Mutating a nanobody against a bacterial ester cyclase

The surface that the nanobody came to cover on this bacterial ester cyclase was made of helices, their neighboring loops and a little strand. All the structures and outcomes described here were computed, and none was measured in an experiment.

The target sequence was: MTPEEENLGNRSHKEWLEGHNPDIVDEIYAEDCVIYGNHMPRAIRFGREGFKAYGAGLYTAFPDMKIHHDMVVTEEDGQYQMVFWTFTGTHLGPMGQIPPTGRKVSMSGIDVFRVADGEIKELYLAQDALGLMQQLGVIPG

The starting nanobody was: QVQLVESGGGLVQPGRSLRLSCAASGYDIVLLNIAWYRQAPGKQRELVASINLFGPNLYADSVKGRFTISRDNGKNTVYLQMNSLKPEDTAVYYCNVDGSDYWGQGTQVTVSS

Predicted complex (target, then binder):
């Protein structure tokens, strides 16, 4: 993996999501990219446009969002990079059907990126959605 | 186990409305991405609308502006409001938890004169 390729996940988090700039998705994700995850809608598993909408939902709900990289593991001589992250933000906009609560949250997760030919080809996403909903007061904690 | 039961289908004239219900048990729907699909005879099952944990509600181009997906967390139920129905909306409608291979029997919607 080149240094530029090793930086794609960071660009996804910092430039796209924290930066509120969906054009980054077109630069760093393959046109035929696949996103996997327990809480990912099937409609965004295959392609850029659905994933842009997913990301817009996040920074609409949490306009001050930050994604802190707690640990990064890059496969030697391979295509995979794993990021253990902590998401922080304040719930100031609607999140789907959940009206803004004004609560500050912290949510842990893992991204596994497969990178080839200068682009992210696959993303495997796991996140603590239950913990988030408990912090928002939507589910009892 | 999440169990989803579709209801609310029927025979209606073009231009009329129906509201489909997807009642969930065994899990809190606020943690789920739930979608409506439809399958007409001889065609593949297609996505109609989804209501998502993160991100906006999504709609197929063929139903945008006519169909609305919503949820009532207190009743643990997802709805599909179908307005301005057309004969091409005729299909069996299914609700499904995104990522599941399990499909119920669905509810038949027939739009005909």
């Amino acid at each position: 993996m080149t240094p530029e390729e090793e930086n794609l996940g960071n660009r996804s988090h910092k430039e796209w999501l924290e930066g509120h700039n969906p054009d980054i998705v077109d630069e760093i994700y393959a046109e035929d990219c696949v996103i996997y995850g327990n809480h990912m809608p099937r409609a965004i598993r295959f392609g850029r446009e659905g994933f842009k909408a997913y990301g817009a939902g996040l920074y609409t709900a949490f306009p001050d969002m930050k994604i802190h990289h707690d640990m990064v593991v890059t496969e030697e001589d391979g295509q995979y990079q794993m990021v253990f992250w902590t998401f922080t933000g304040t719930h100031l906009g609607p999140m789907g059907q959940i009206p803004p609560t004004g609560r500050k949250v912290s949510m842990s997760g893992i991204d596994v990126f497969r990178v080839a030919d200068g682009e992210i080809k696959e993303l495997y996403l796991a996140q603590d959605a239950l913990g988030l909903m408990q912090q928002l007061g939507v589910i009892p904690g | 186990q999440v169990q989803l039961v579709e209801s609310g289908g029927g025979l209606v004239q073009p231009g009329r409305s129906l509201r489909l219900s997807c009642a969930a048990s065994g899990y809190d729907i606020v943690l789920l991405n739930i979608a409506w699909y439809r399958q007409a005879p001889g065609k593949q099952r297609e996505l109609v609308a989804s209501i998502n944990l993160f991100g906006p509600n999504l709609y197929a181009d063929s139903v945008k502006g006519r169909f609305t997906i919503s949820r009532d967390n207190g009743k643990n139920t997802v709805y599909l409001q179908m307005n301005s129905l057309k004969p091409e909306d005729t299909a069996v409608y299914y609700c499904n938890v995104d990522g599941s291979d399990y499909w119920g029997q669905g509810t038949q919607v027939t739009v005909s004169s």

Residues were numbered sequentially along each chain, without an antibody numbering scheme. Each variant was made from the best design so far, the incumbent, and compared with it. The first incumbent was the starting nanobody, which had no reliably modelled position on the target.

The first variant changed asparagine 33 to tyrosine in CDR1, and its predicted affinity diminished versus the incumbent. A small amide had become a bulky aromatic ring, but neither design docked convincingly, so contacts could not explain the loss. Asn33 stayed.

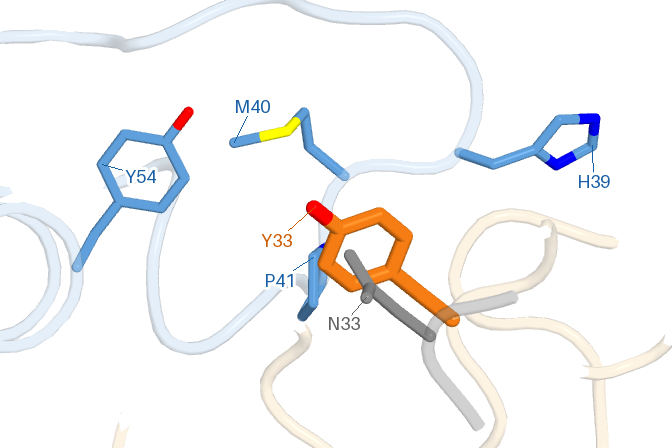
Asparagine 33 to tyrosine near target His39, Met40, Pro41 and Tyr54, with the old side chain gray, the new one orange and the target's residues blue. These views use one predicted model apiece and draw its polar contacts as dashes; the text goes by what most predictions agree on, which may be fewer bonds.

Mutating leucine 31 to phenylalanine, also in CDR1, seemed to hurt predicted binding. Both side chains are hydrophobic, though phenylalanine is larger and more rigid. The placement remained too uncertain to show whether that mattered, and Leu31 was kept.

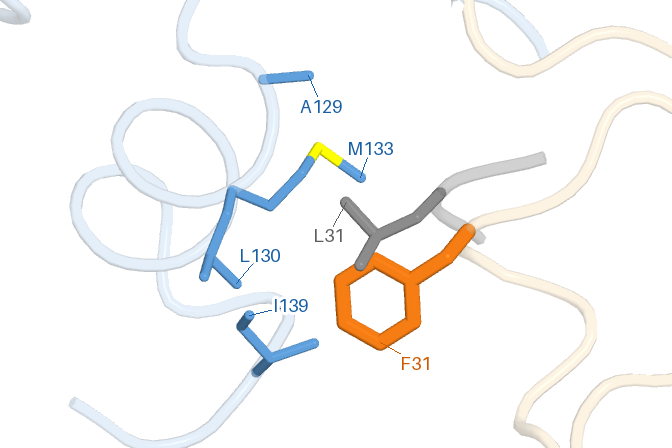
Leucine 31 to phenylalanine, with target Ala129, Leu130, Met133 and Ile139.

A variant carrying valine 97 to serine in CDR3 roughly matched the incumbent in the predictions. The valine had no dependable contacts to compare, and the small, polar serine only grazed the target's Arg42. So marginal a contact apparently offered little, and the incumbent stood.

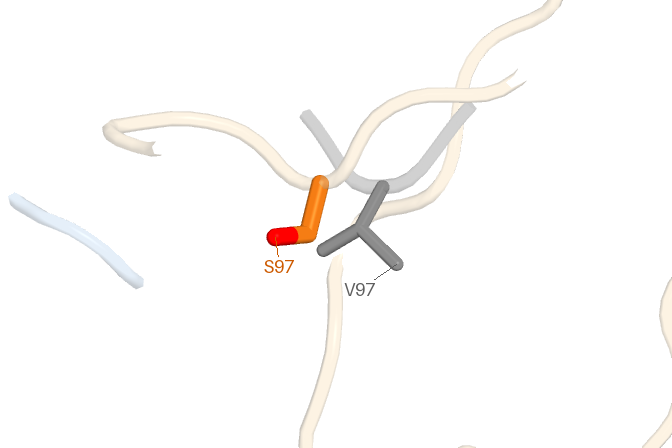
Valine 97 to serine, with no target residue close enough to be drawn.

With aspartate 98 to tyrosine, next along CDR3, predicted affinity fell. Trading a negative charge for an aromatic ring left the docking unresolved, with no contacts to supply a reason. The mutation was dropped.

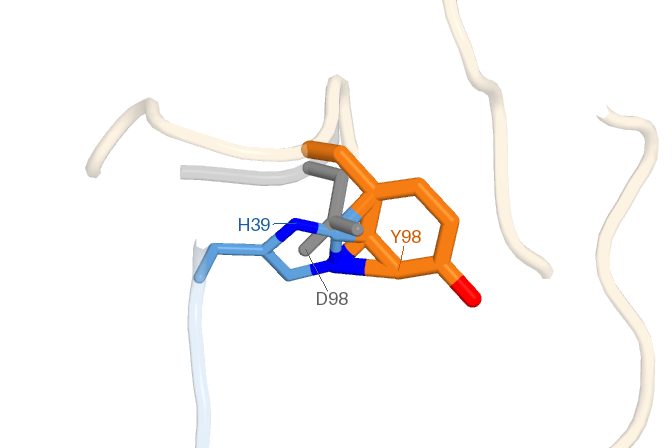
Aspartate 98 to tyrosine near target His39, with the old binder laid onto the new pose.

Changing valine 30 to tryptophan in CDR1 appeared to weaken modelled binding. Tryptophan offers much more nonpolar surface, but it needs room. With neither design securely placed, the cause stayed unknown, and Val30 remained.

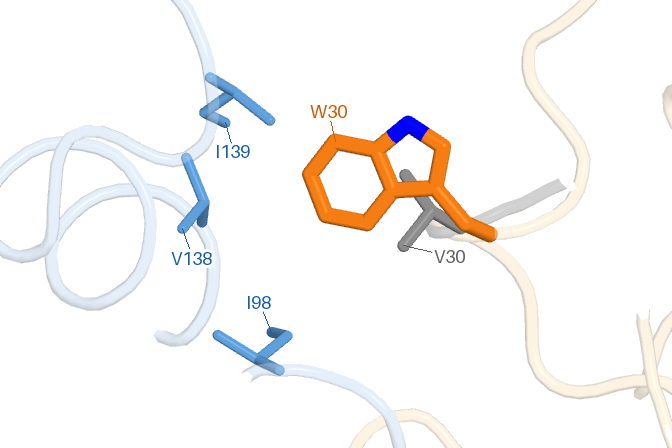
Valine 30 to tryptophan near target Ile98, Val138 and Ile139, with the old binder laid onto the new pose.

The variant with asparagine 57 to valine in CDR2 was predicted to outperform the incumbent. The nanobody now had a credible pose, in which Val57 just brushed the target's Gln97. That touch hardly explained the gain. Valine, which favors an extended backbone, may instead have steadied this end of the loop. This variant became the incumbent.

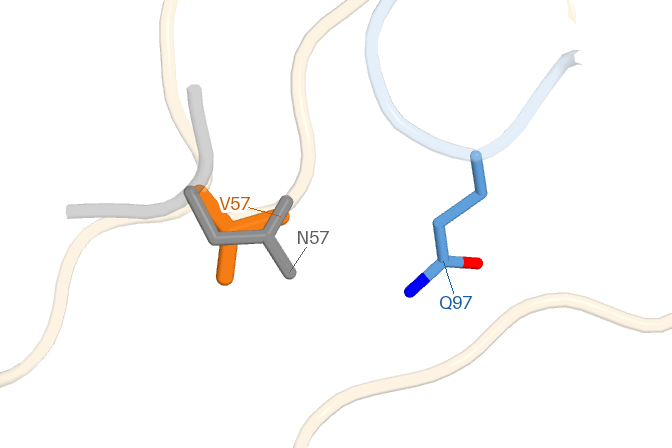
Asparagine 57 to valine, with target Gln97.

After isoleucine 51 to tyrosine in CDR2, computed affinity declined. Ile51 had rested against the target's Gln97, whereas the tyrosine variant could not be placed with confidence. This position commonly also faces a nanobody's own core, so a larger ring may have disturbed the base of the loop. Ile51 was retained.

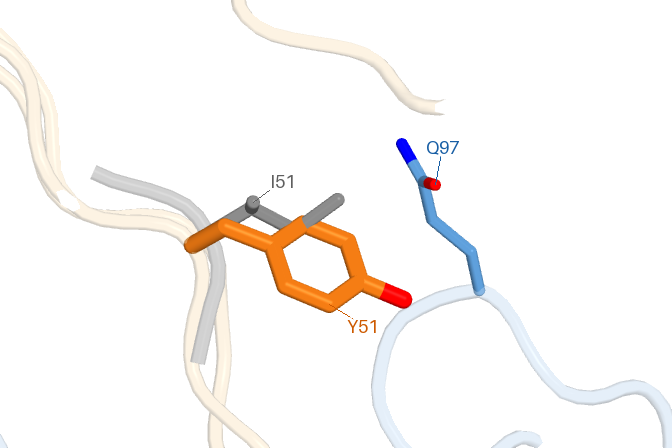
Isoleucine 51 to tyrosine, with target Gln97.

The neighboring mutation, asparagine 52 to arginine, looked harmful to predicted binding. Asn52 had lain against the target's Pro41, and with arginine the pose became uncertain again. A long, positively charged side chain was probably a poor partner for that nonpolar spot. The incumbent was unchanged.

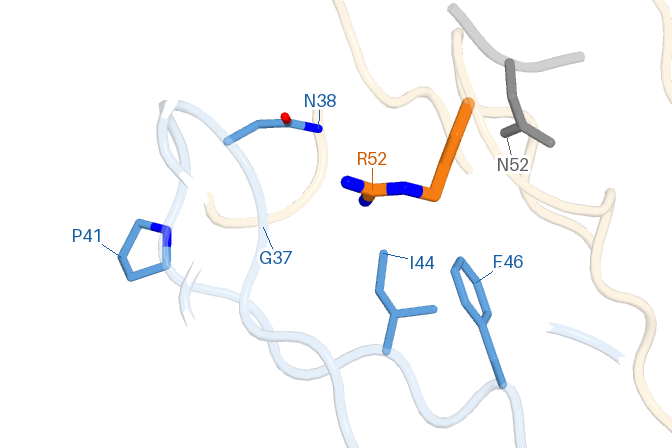
Asparagine 52 to arginine, with target Gly37, Asn38, Pro41, Ile44 and Phe46.

Replacing proline 56 with glycine in CDR2 gave a variant that beat the incumbent in the predictions. Pro56 had packed against the target's Ala53, while Gly56 only skimmed Ala53 and Gly57, and the pose shifted. The binder's Val30 gained contact with target Met133, its Leu53 met target Tyr54, and its Asn52 formed a hydrogen bond to the backbone of target Ala53. In exchange, the binder lost hydrogen bonds from its Leu31 backbone and its Asn33 to target His39, and Leu31 left target Met133. Glycine allows backbone angles that proline forbids, so the benefit plausibly came from letting the loop settle differently. Gly56 was carried forward with Val57.

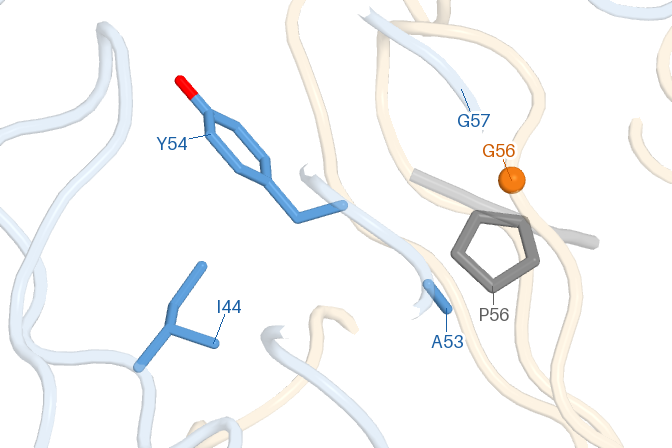
Proline 56 to glycine, with target Ile44, Ala53, Tyr54 and Gly57.

With aspartate 28 to proline in CDR1, predicted affinity stayed about level with the incumbent's. Both residues lay against the target's Ile139, and a hydrogen bond appeared between the backbone of the binder's framework Arg71 and target Gln97. Even with that bond, exchanging the charge for a small nonpolar ring brought no clear benefit. Asp28 stayed for the next variant.

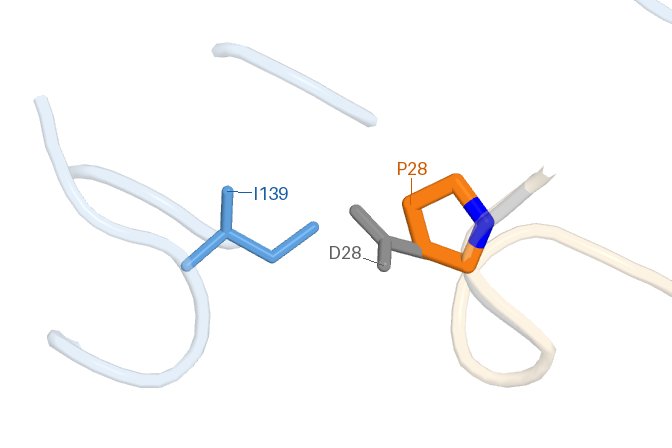
Aspartate 28 to proline, with target Ile139.

Mutating phenylalanine 54 to valine in CDR2 seemed to hurt predicted binding severely. Phe54 had nestled among the target's Tyr54, Gly57, Leu58, Met95 and Leu132, and without it no trustworthy pose remained. Valine is also hydrophobic, but was probably too short to fill this pocket. Phe54 was kept.

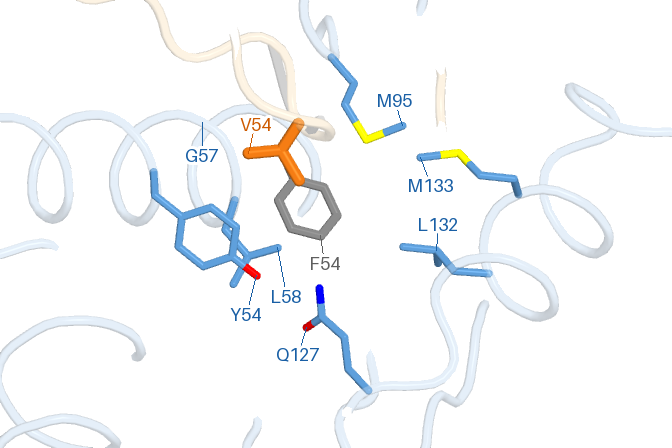
Phenylalanine 54 to valine, with target Tyr54, Gly57, Leu58, Met95, Gln127, Leu132 and Met133.

The variant with aspartate 28 to phenylalanine surpassed the incumbent in computed binding. Like the aspartate, the ring packed against the target's Ile139, and the binder's Leu31 regained its contact with target Met133. A broad nonpolar face likely covered the isoleucine better than either a carboxylate or the compact proline had. Phe28 joined the incumbent.

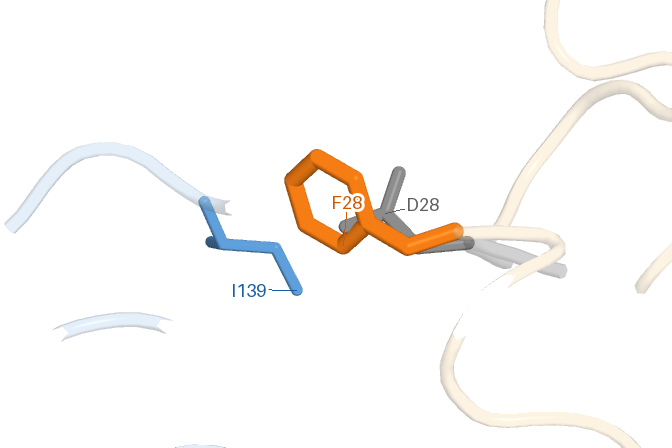
Aspartate 28 to phenylalanine, with target Ile139.

Changing the new phenylalanine 28 to glutamate lowered predicted affinity. Glutamate still reached the target's Ile139, so the difference apparently lay in the chemistry of the contact. An isoleucine side chain cannot compensate a charged group for the water it displaces. Phe28 remained.

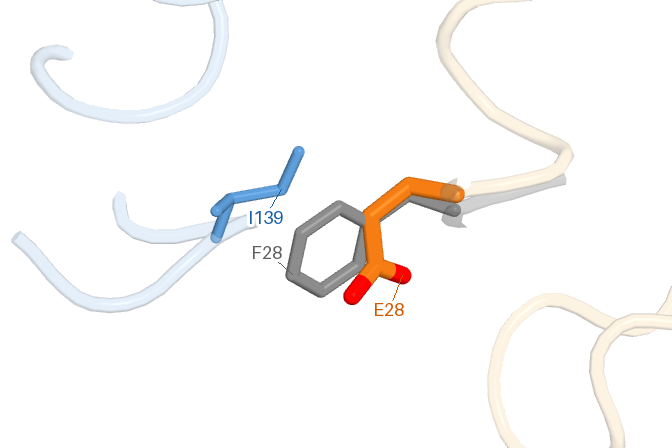
Phenylalanine 28 to glutamate, with target Ile139.

Phenylalanine 54 to glutamine appeared highly damaging to modelled binding. The ring's packing in the pocket around target Tyr54, Leu58 and Leu132 again gave way to an unreliable pose. Glutamine has more reach than valine but ends in a polar amide. Together, the two variants suggested that the pocket needed both bulk and nonpolar character, and Phe54 stayed.

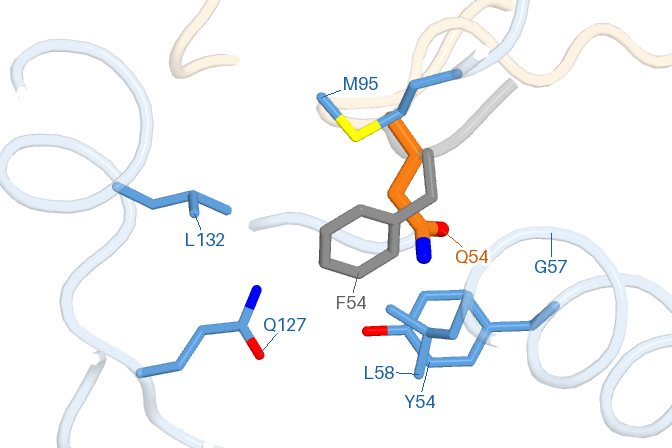
Phenylalanine 54 to glutamine, with target Tyr54, Gly57, Leu58, Met95, Gln127 and Leu132.

A variant with asparagine 52 to phenylalanine was predicted to outdo the incumbent. Asn52 had touched the target's Tyr54 and hydrogen-bonded to the backbone of its Ala53. Phe52 gave up that bond and packed against target Phe46, Gly50, Ala53 and Tyr54. Elsewhere, the binder's Leu53 gained contact with target Ala129, its Phe54 reached target Met133, and its framework Asn73 formed a hydrogen bond to the backbone of target Val138. Small glycine and alanine residues leave room on a helix for a flat ring, and the aromatic neighbors probably added to the fit. Arginine, tried in the earlier pose, had also been large, so being nonpolar seemed to count as well. Phe52 was adopted.

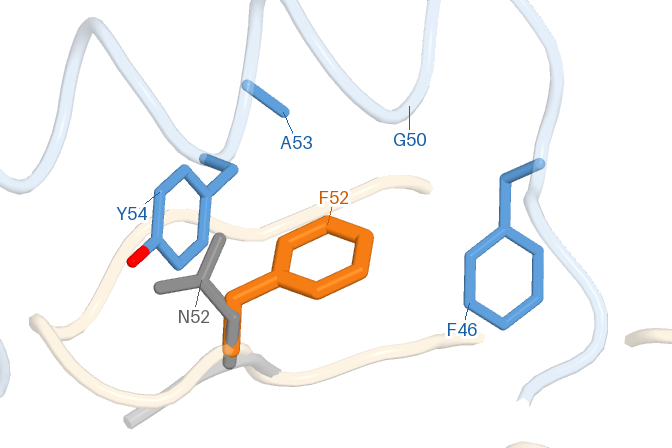
Asparagine 52 to phenylalanine, with target Phe46, Gly50, Ala53 and Tyr54.

That variant was the best design overall, carrying Phe28, Phe52, Gly56 and Val57. Its interface was modelled with confidence, and its predicted binding was far better than that of the starting nanobody.

The final sequence was: QVQLVESGGGLVQPGRSLRLSCAASGYFIVLLNIAWYRQAPGKQRELVASIFLFGGVLYADSVKGRFTISRDNGKNTVYLQMNSLKPEDTAVYYCNVDGSDYWGQGTQVTVSS

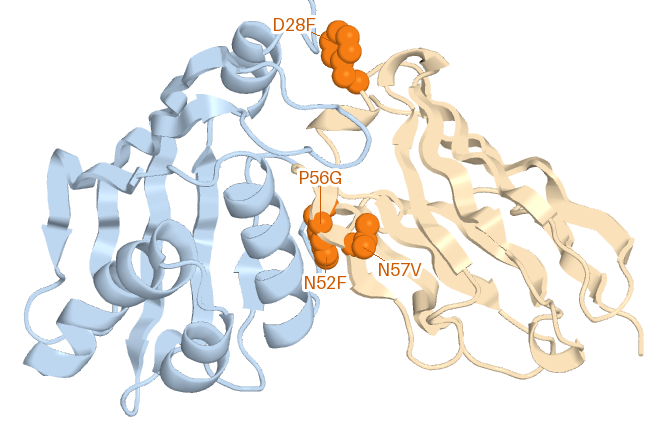
The whole final complex, with the target pale blue, the binder pale orange and the side chains that differ from the start as orange spheres.

For this target, the predictions favored a largely hydrophobic interface carried by CDR2 and CDR1. They preferred an aromatic ring at binder position 54, in the pocket of target Tyr54, Gly57, Leu58, Met95, Met107, Leu132 and Met133, and another at position 52, against target Phe46, Gly50, Ala53 and Tyr54. Glycine at binder position 56 and valine at 57 helped despite little direct contact, perhaps by shaping the loop. In CDR1, a broad nonpolar side chain at 28 suited target Ile139, while the aliphatic Val30 and Leu31 covered the patch around target Met133 and Ile139. Binder Leu53, Leu58 and Ser70 added packing, and Arg71 and Asn73 added hydrogen bonds, though none of these was tested by mutation.

The predictions disfavored a small or polar replacement at binder position 54 most strongly, and also argued against negative charge at 28 and arginine at 52. Aromatic substitutions at 30, 31, 33, 51 and 98 all fared worse too, although most were tried before the pose had settled. Large rings were favored only at particular places, where the target offered a nonpolar surface to receive them.